# A minibinder on the surface of glutathione peroxidase

The binder covers a patch of glutathione peroxidase from the Terrabacteria group. Target loop residues S33 to G36 lead into a helix bearing P39, Q40 and E42. Nearby lie a second target helix, with F80, N84 and Y85, and the stretch from G121 to I131. The binder has 68 residues and starts with most of its contacts on helix 2. All structures and binding effects here are computed estimates that only experiments could confirm.

Target sequence: MDLSKIELERIDGTKESMEKYLGNILLIVNTASKCGFTPQYEALEALYKKYHEKGFEILGFPCNQFKEQEPEEESKIAEFCKLNYGVTFPLFSKIDVKGKNMHPLYRFLTEKKEFQGFDEGHPLSGKLHEIISAEEPDYKNSSDIKWNFTKFLINRDGTVIDRFEPTADMDRVEHALEELFPEKEV

Starting binder: LFSPKTIRRVKRVAEEESKESGYTTMQLESLFFEIIFENGHADGVNDEEFEELKKVFKAYVKELMAQR

Folding the sequences together gives this model.
Amino acid sequence: MDLSKIELERIDGTKESMEKYLGNILLIVNTASKCGFTPQYEALEALYKKYHEKGFEILGFPCNQFKEQEPEEESKIAEFCKLNYGVTFPLFSKIDVKGKNMHPLYRFLTEKKEFQGFDEGHPLSGKLHEIISAEEPDYKNSSDIKWNFTKFLINRDGTVIDRFEPTADMDRVEHALEELFPEKEV
Amino acid sequence: LFSPKTIRRVKRVAEEESKESGYTTMQLESLFFEIIFENGHADGVNDEEFEELKKVFKAYVKELMAQR
């Protein structure tokens, strides 16, 4: 699958393709407004502001597939993100990230990186296991997106470098970015 | 607004978890937001009330963590 040809729709309806963003380091995140992990928008925006001018993009994809935690229409989603978290990175129209209507971008991503497991030290890991295993007992053996705020890190050449589940500390995400942006100060 | 029962539950969890767990501020915020969403539907809370409660508990978590 050619990543550059994958079609995208901005949350305002504008048509784009992944080609627009290639050459940057990319962080791809499926998002939700009514989720325990929604506070991560603040950390994501901080990373965006720190690295954007160095060639970093965050692409946010609202998704309603996990406990229907993104139920609103696109205009309300965009307003929410701006007003409550000051989000300035690109947001896209709501998509499916798993199942038969999975967006081609997420088929590409999940074919490249498997589920990384939920961090045992996170207070929500047990609850996620209970919820997900109830519907899919063998979920750990699938590369499907498991929950909101799953992240994929893509190198400048389009190689998928890492996958971070929502329970991964944002410091781990930042550390991975630091490795890609040489910043040896005097 | 949220029922007094829900507010008390979230505050109790915040105090206990901030003392015992070693959880980060963000991890505690994630836990509390999930509790808020689980209970807010039963209390008939609208979207604006959810946002206000999230702000209150985010500030409360920061205050608790600063005392550690």

Each variant is compared with the parent sequence, the best design up to that point. Swaps always refer to the binder.

## Helices 2 and 3 against the target

The first variant is L31R+E34K+F37H. In the parent, L31 rests on target P123, E34 hydrogen-bonds to the target G36 backbone and touches L124, and F37 covers target K34 and C35. The swaps are predicted to make the binder bind far worse. No reliable pose emerges, perhaps because positive charge arrives near target K127 while nonpolar packing is lost, though no single swap can be blamed.

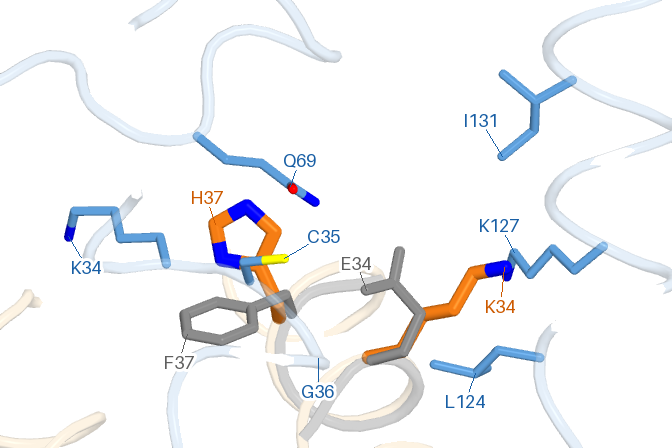
F37H and E34K laid onto the parent's pose near target K34, C35 and K127, with old side chains gray, new ones orange and target residues blue. Only one of the repeated predictions is pictured each time, with dashes for its possible hydrogen bonds; only those that persist from model to model count as bonds in the text.

In E34D+E51R+K55E, the glutamate at target G36 and L124 is shortened, E51 starts against target F80, and K55 has no steady partner. Predicted binding is roughly preserved, and the parent stays. D34 loses the backbone hydrogen bond but forms a salt bridge with target K127, R51 meets target N84, and binder D47 loses its bridge to target K34. Gains and losses may cancel.

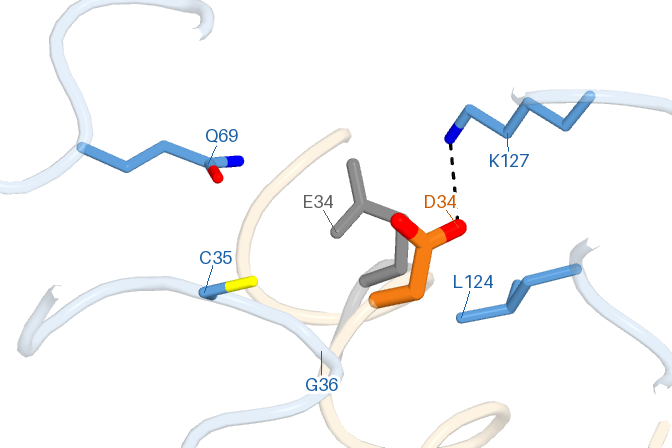
E34D beside target G36, L124 and K127.

K58Y replaces a helix 3 lysine that forms a salt bridge with target E42. Predicted binding goes down, and the binder cannot be placed with confidence. Tyrosine cannot supply the charge pairing, which plausibly matters in this pose.

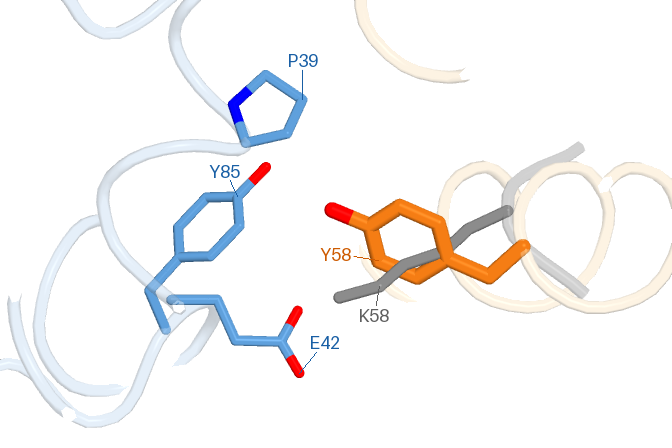
K58Y near target P39, E42 and Y85.

S30F changes a helix 2 serine that hydrogen-bonds to the target G36 backbone. The modelled binder binds about as well as before, and the swap is not kept. The ring lies across target G36, F37, P39 and Q40, and binder L1 and I7 reach the target helix bearing F80. Binder D47 and K58 lose their salt bridges, which may offset the added packing.

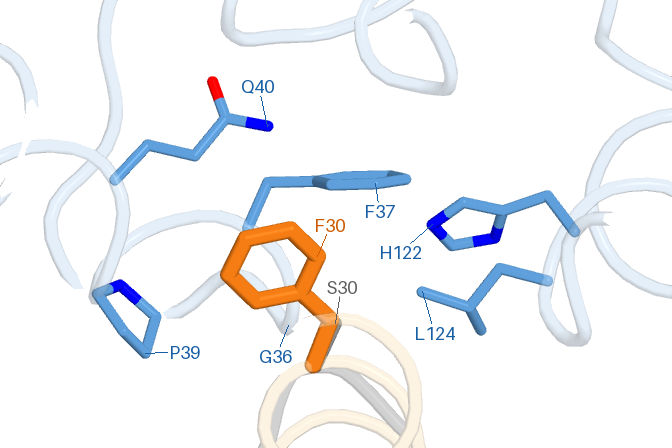
S30F with target G36, F37, P39 and Q40.

Y23L+E51V+K55T alters a loop tyrosine lying on target P123, the glutamate on target F80, and the unpartnered K55. Computed binding is diminished. With no trustworthy pose, the cause remains open, although losing an aromatic ring against proline is one candidate.

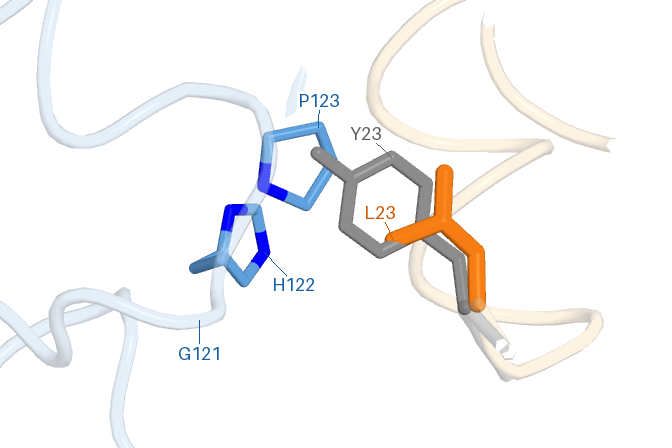
Y23L beside target G121, H122 and P123.

F37N+K54R+K55M replaces the ring on target K34 and C35, along with K54, which grazes target S33, F80 and Y85, and its neighbor K55. Predicted binding stays about level, so the parent stands. N37 and R54 hydrogen-bond to the backbones of target K34 and S33 respectively, M55 brushes target N84 and Y85, and binder E34 gains a salt bridge to target K127. These polar contacts may compensate for the missing ring.

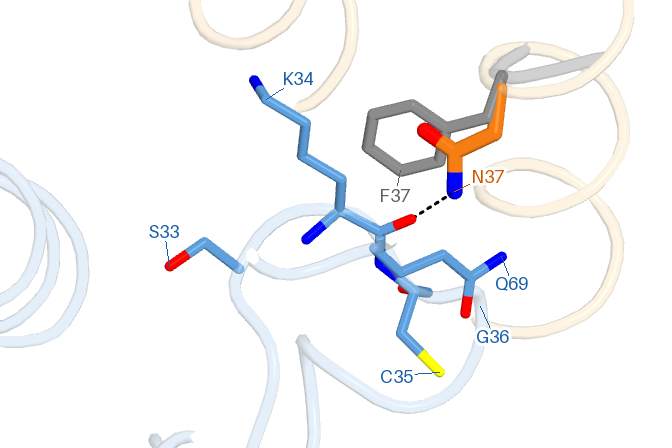
F37N with target S33, K34 and C35.

F33P+F37R+E51H changes the ring on target G36 and P39, the ring on target K34 and C35, and the glutamate on target F80. This binder is expected to bind far worse, and it has no dependable pose. Proline can disrupt a helix and arginine may be repelled by target K34, but the variant does not separate these effects.

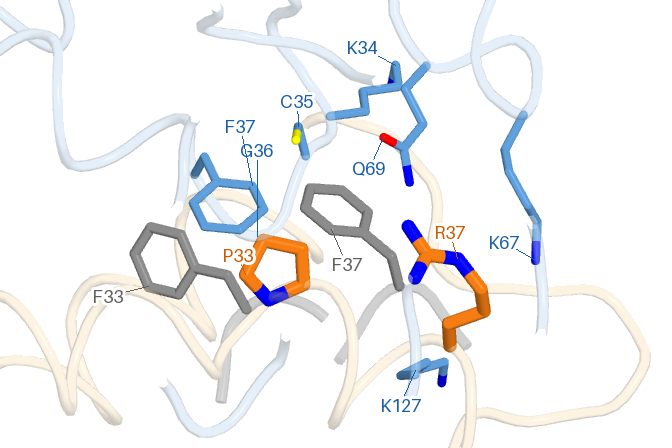
F33P and F37R laid onto the parent's pose near target K34, C35 and G36.

Y60E changes a helix 3 tyrosine that makes no lasting contact in this parent. Modelled binding is essentially preserved, and the parent is retained. The glutamate finds no steady partner either, which probably explains the indifference.

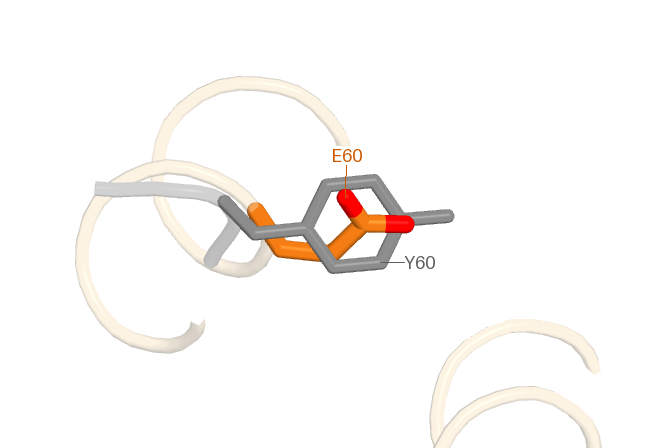
Y60E, with no target residue close enough to draw.

## Around target P123 and P39

In Y23R+F33D+K54R, the original residues lie on target P123 (Y23), lie on target G36 and P39 (F33), and skim target S33, F80 and Y85 (K54). Predicted binding drops sharply, leaving no reliable pose. K54R is tolerated in an earlier combination, so suspicion falls on exchanging two packed rings for charged groups, which are costly to bury.

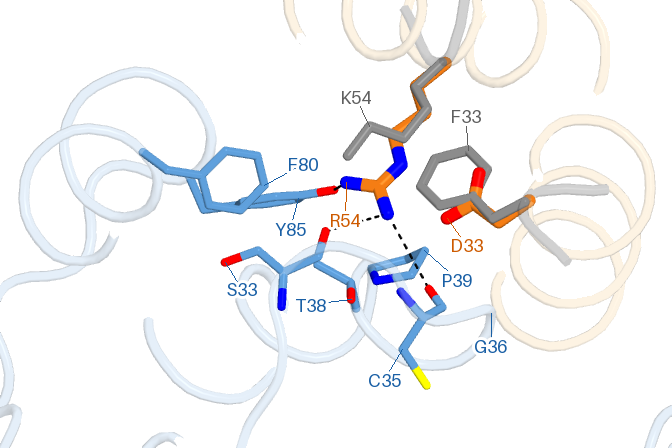
F33D and K54R among target S33, G36, P39 and F80.

L31D acts alone on the leucine that touches target P123. It makes the binder bind far worse in the prediction, with no settled placement. The likely reason is that the proline ring needs a nonpolar partner and offers nothing to a charge. The variant containing L31R fits this reading.

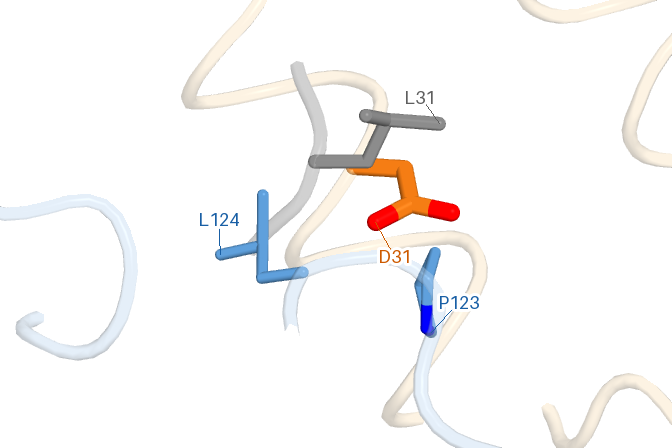
L31D laid onto the parent's pose beside target P123 and L124.

## The binder's N-terminal loop

F2L changes a loop residue with no persistent target contact. Predicted binding is enhanced, and F2L enters the parent sequence. L2 has no steady partner either, so the contacts do not explain the gain.

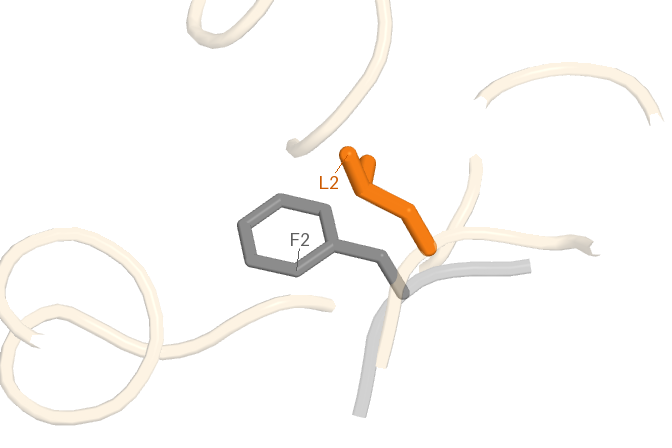
F2L, with no target residue near enough to show.

## Helix 2 between target G36 and K127

S30L, made on the F2L parent, replaces the serine bonded to the target G36 backbone. Computed binding goes up, and the parent now carries F2L+S30L. Leucine settles against target G36, F37, P39 and Q40. The pose shifts, bringing binder L1 onto target S33, K34 and F80, while binder D47 and K58 lose their salt bridges. Phenylalanine reaches the same four residues without a gain, so leucine may fit better, although the two parents also differ at position 2.

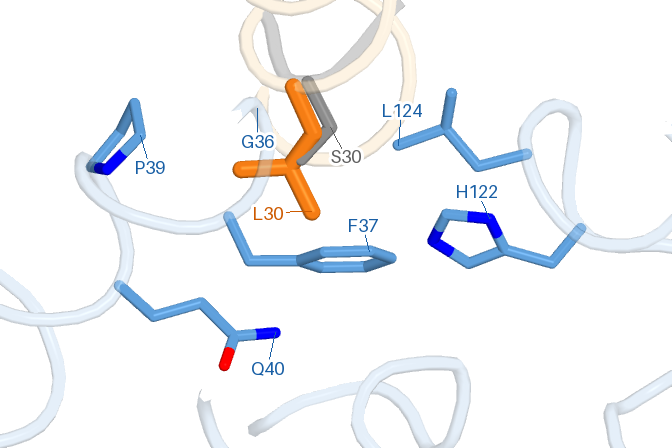
S30L with target G36, F37, P39 and Q40.

L30S+F33Y+Y60E removes that leucine, adds a hydroxyl to the ring on target G36 and P39, and replaces Y60, which in this parent touches target K127. The binder is predicted to bind far worse. S30 regains its hydrogen bond, Y33 keeps its packing and hydrogen-bonds to target Y85, and E60 has no steady contact. The pose shifts again and binder L1 loses its contacts. The lost packing may outweigh the new polar bonds.

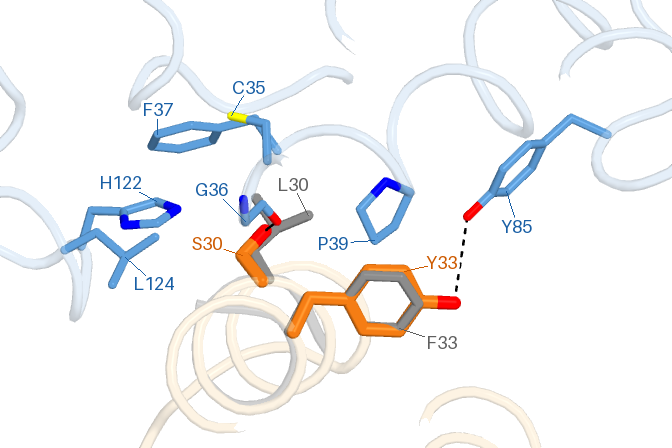
L30S and F33Y near target G36, P39 and Y85.

F37K replaces the binder ring that now covers target K34, C35 and G36. Expected binding is greatly diminished, and no convincing pose is found. Since neutral asparagine is tolerated in one combination, the trouble may be positive charge beside target K34 as well as lost packing.

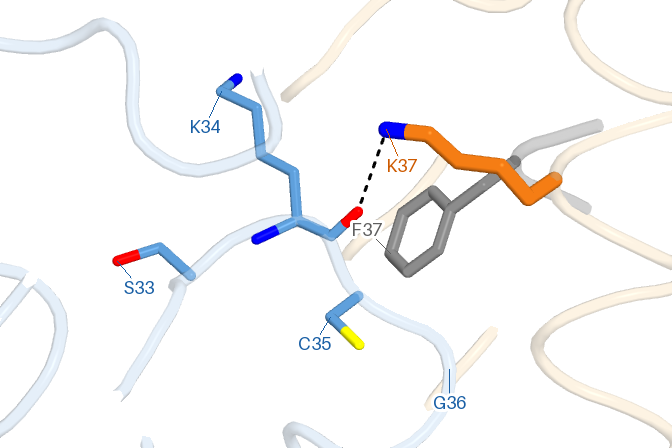
F37K beside target S33, K34, C35 and G36.

L30S+E34F+Y60E changes the leucine on target G36, F37, P39 and Q40, the glutamate on target L124, and the tyrosine on target K127. Predicted binding rises sharply, and this variant becomes the parent. F34 lies against target L124, K127 and I131, E60 forms a salt bridge with target K127, and S30 again bonds to the target G36 backbone.

The other two swaps also occur in L30S+F33Y+Y60E, so the contrast points to gaining F34, keeping F33, or both. Lysine has a hydrocarbon stem and a charged tip, and a ring together with a carboxylate may satisfy both parts of target K127. E34F is never tested alone, however.

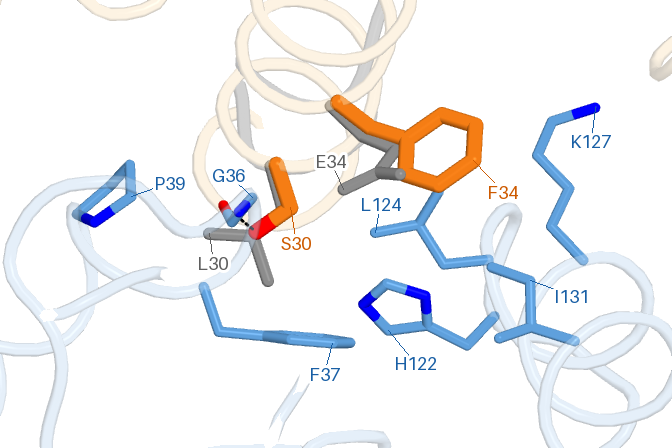
L30S and E34F with target G36, L124, K127 and I131.

## The whole interface

The best design overall is F2L+E34F+Y60E, with serine restored at position 30. It is predicted to bind far better than the start, and its interface is modelled with confidence.

Final binder: LLSPKTIRRVKRVAEEESKESGYTTMQLESLFFFIIFENGHADGVNDEEFEELKKVFKAEVKELMAQR

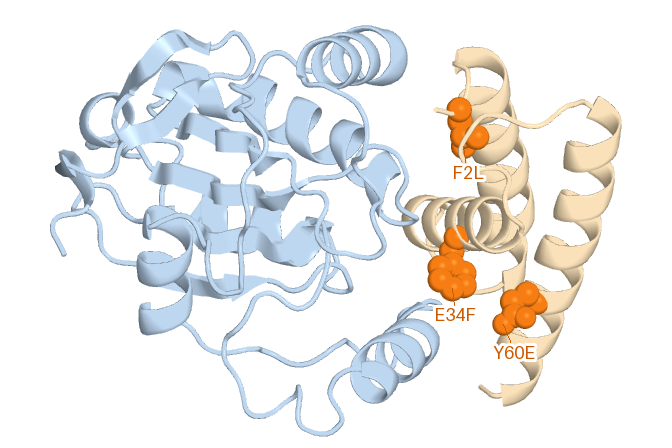
The final complex, with the target pale blue, the binder pale orange and side chains that differ from the start as orange spheres.

The predictions favor a largely nonpolar face on binder helix 2: L31 on target P123, F33 on target G36, T38 and P39, F34 on target L124, K127 and I131, and F37 on target K34 and C35. Binder position 30 can use either a serine hydrogen bond or leucine packing, depending on the surrounding sequence.

Around this core, the favored design puts Y23 and L64 on target P123, L1 and I7 on target F80, and Q27 in a hydrogen bond with target D169. Binder K11, D43 and E60 pair with the opposite charges of target E42, K34 and K127, respectively. Leucine is preferred to phenylalanine at binder position 2, for reasons that remain unclear.

Single swaps argue against aspartate at binder position 31, lysine at 37 and, in the starting pose, tyrosine at 58. Combined swaps suggest, less directly, leaving Y23 and F33 in place and keeping proline out of helix 2. Overall, the predictions favor nonpolar side chains on this target's prolines and aliphatic residues, with charges placed where an opposite charge is within reach.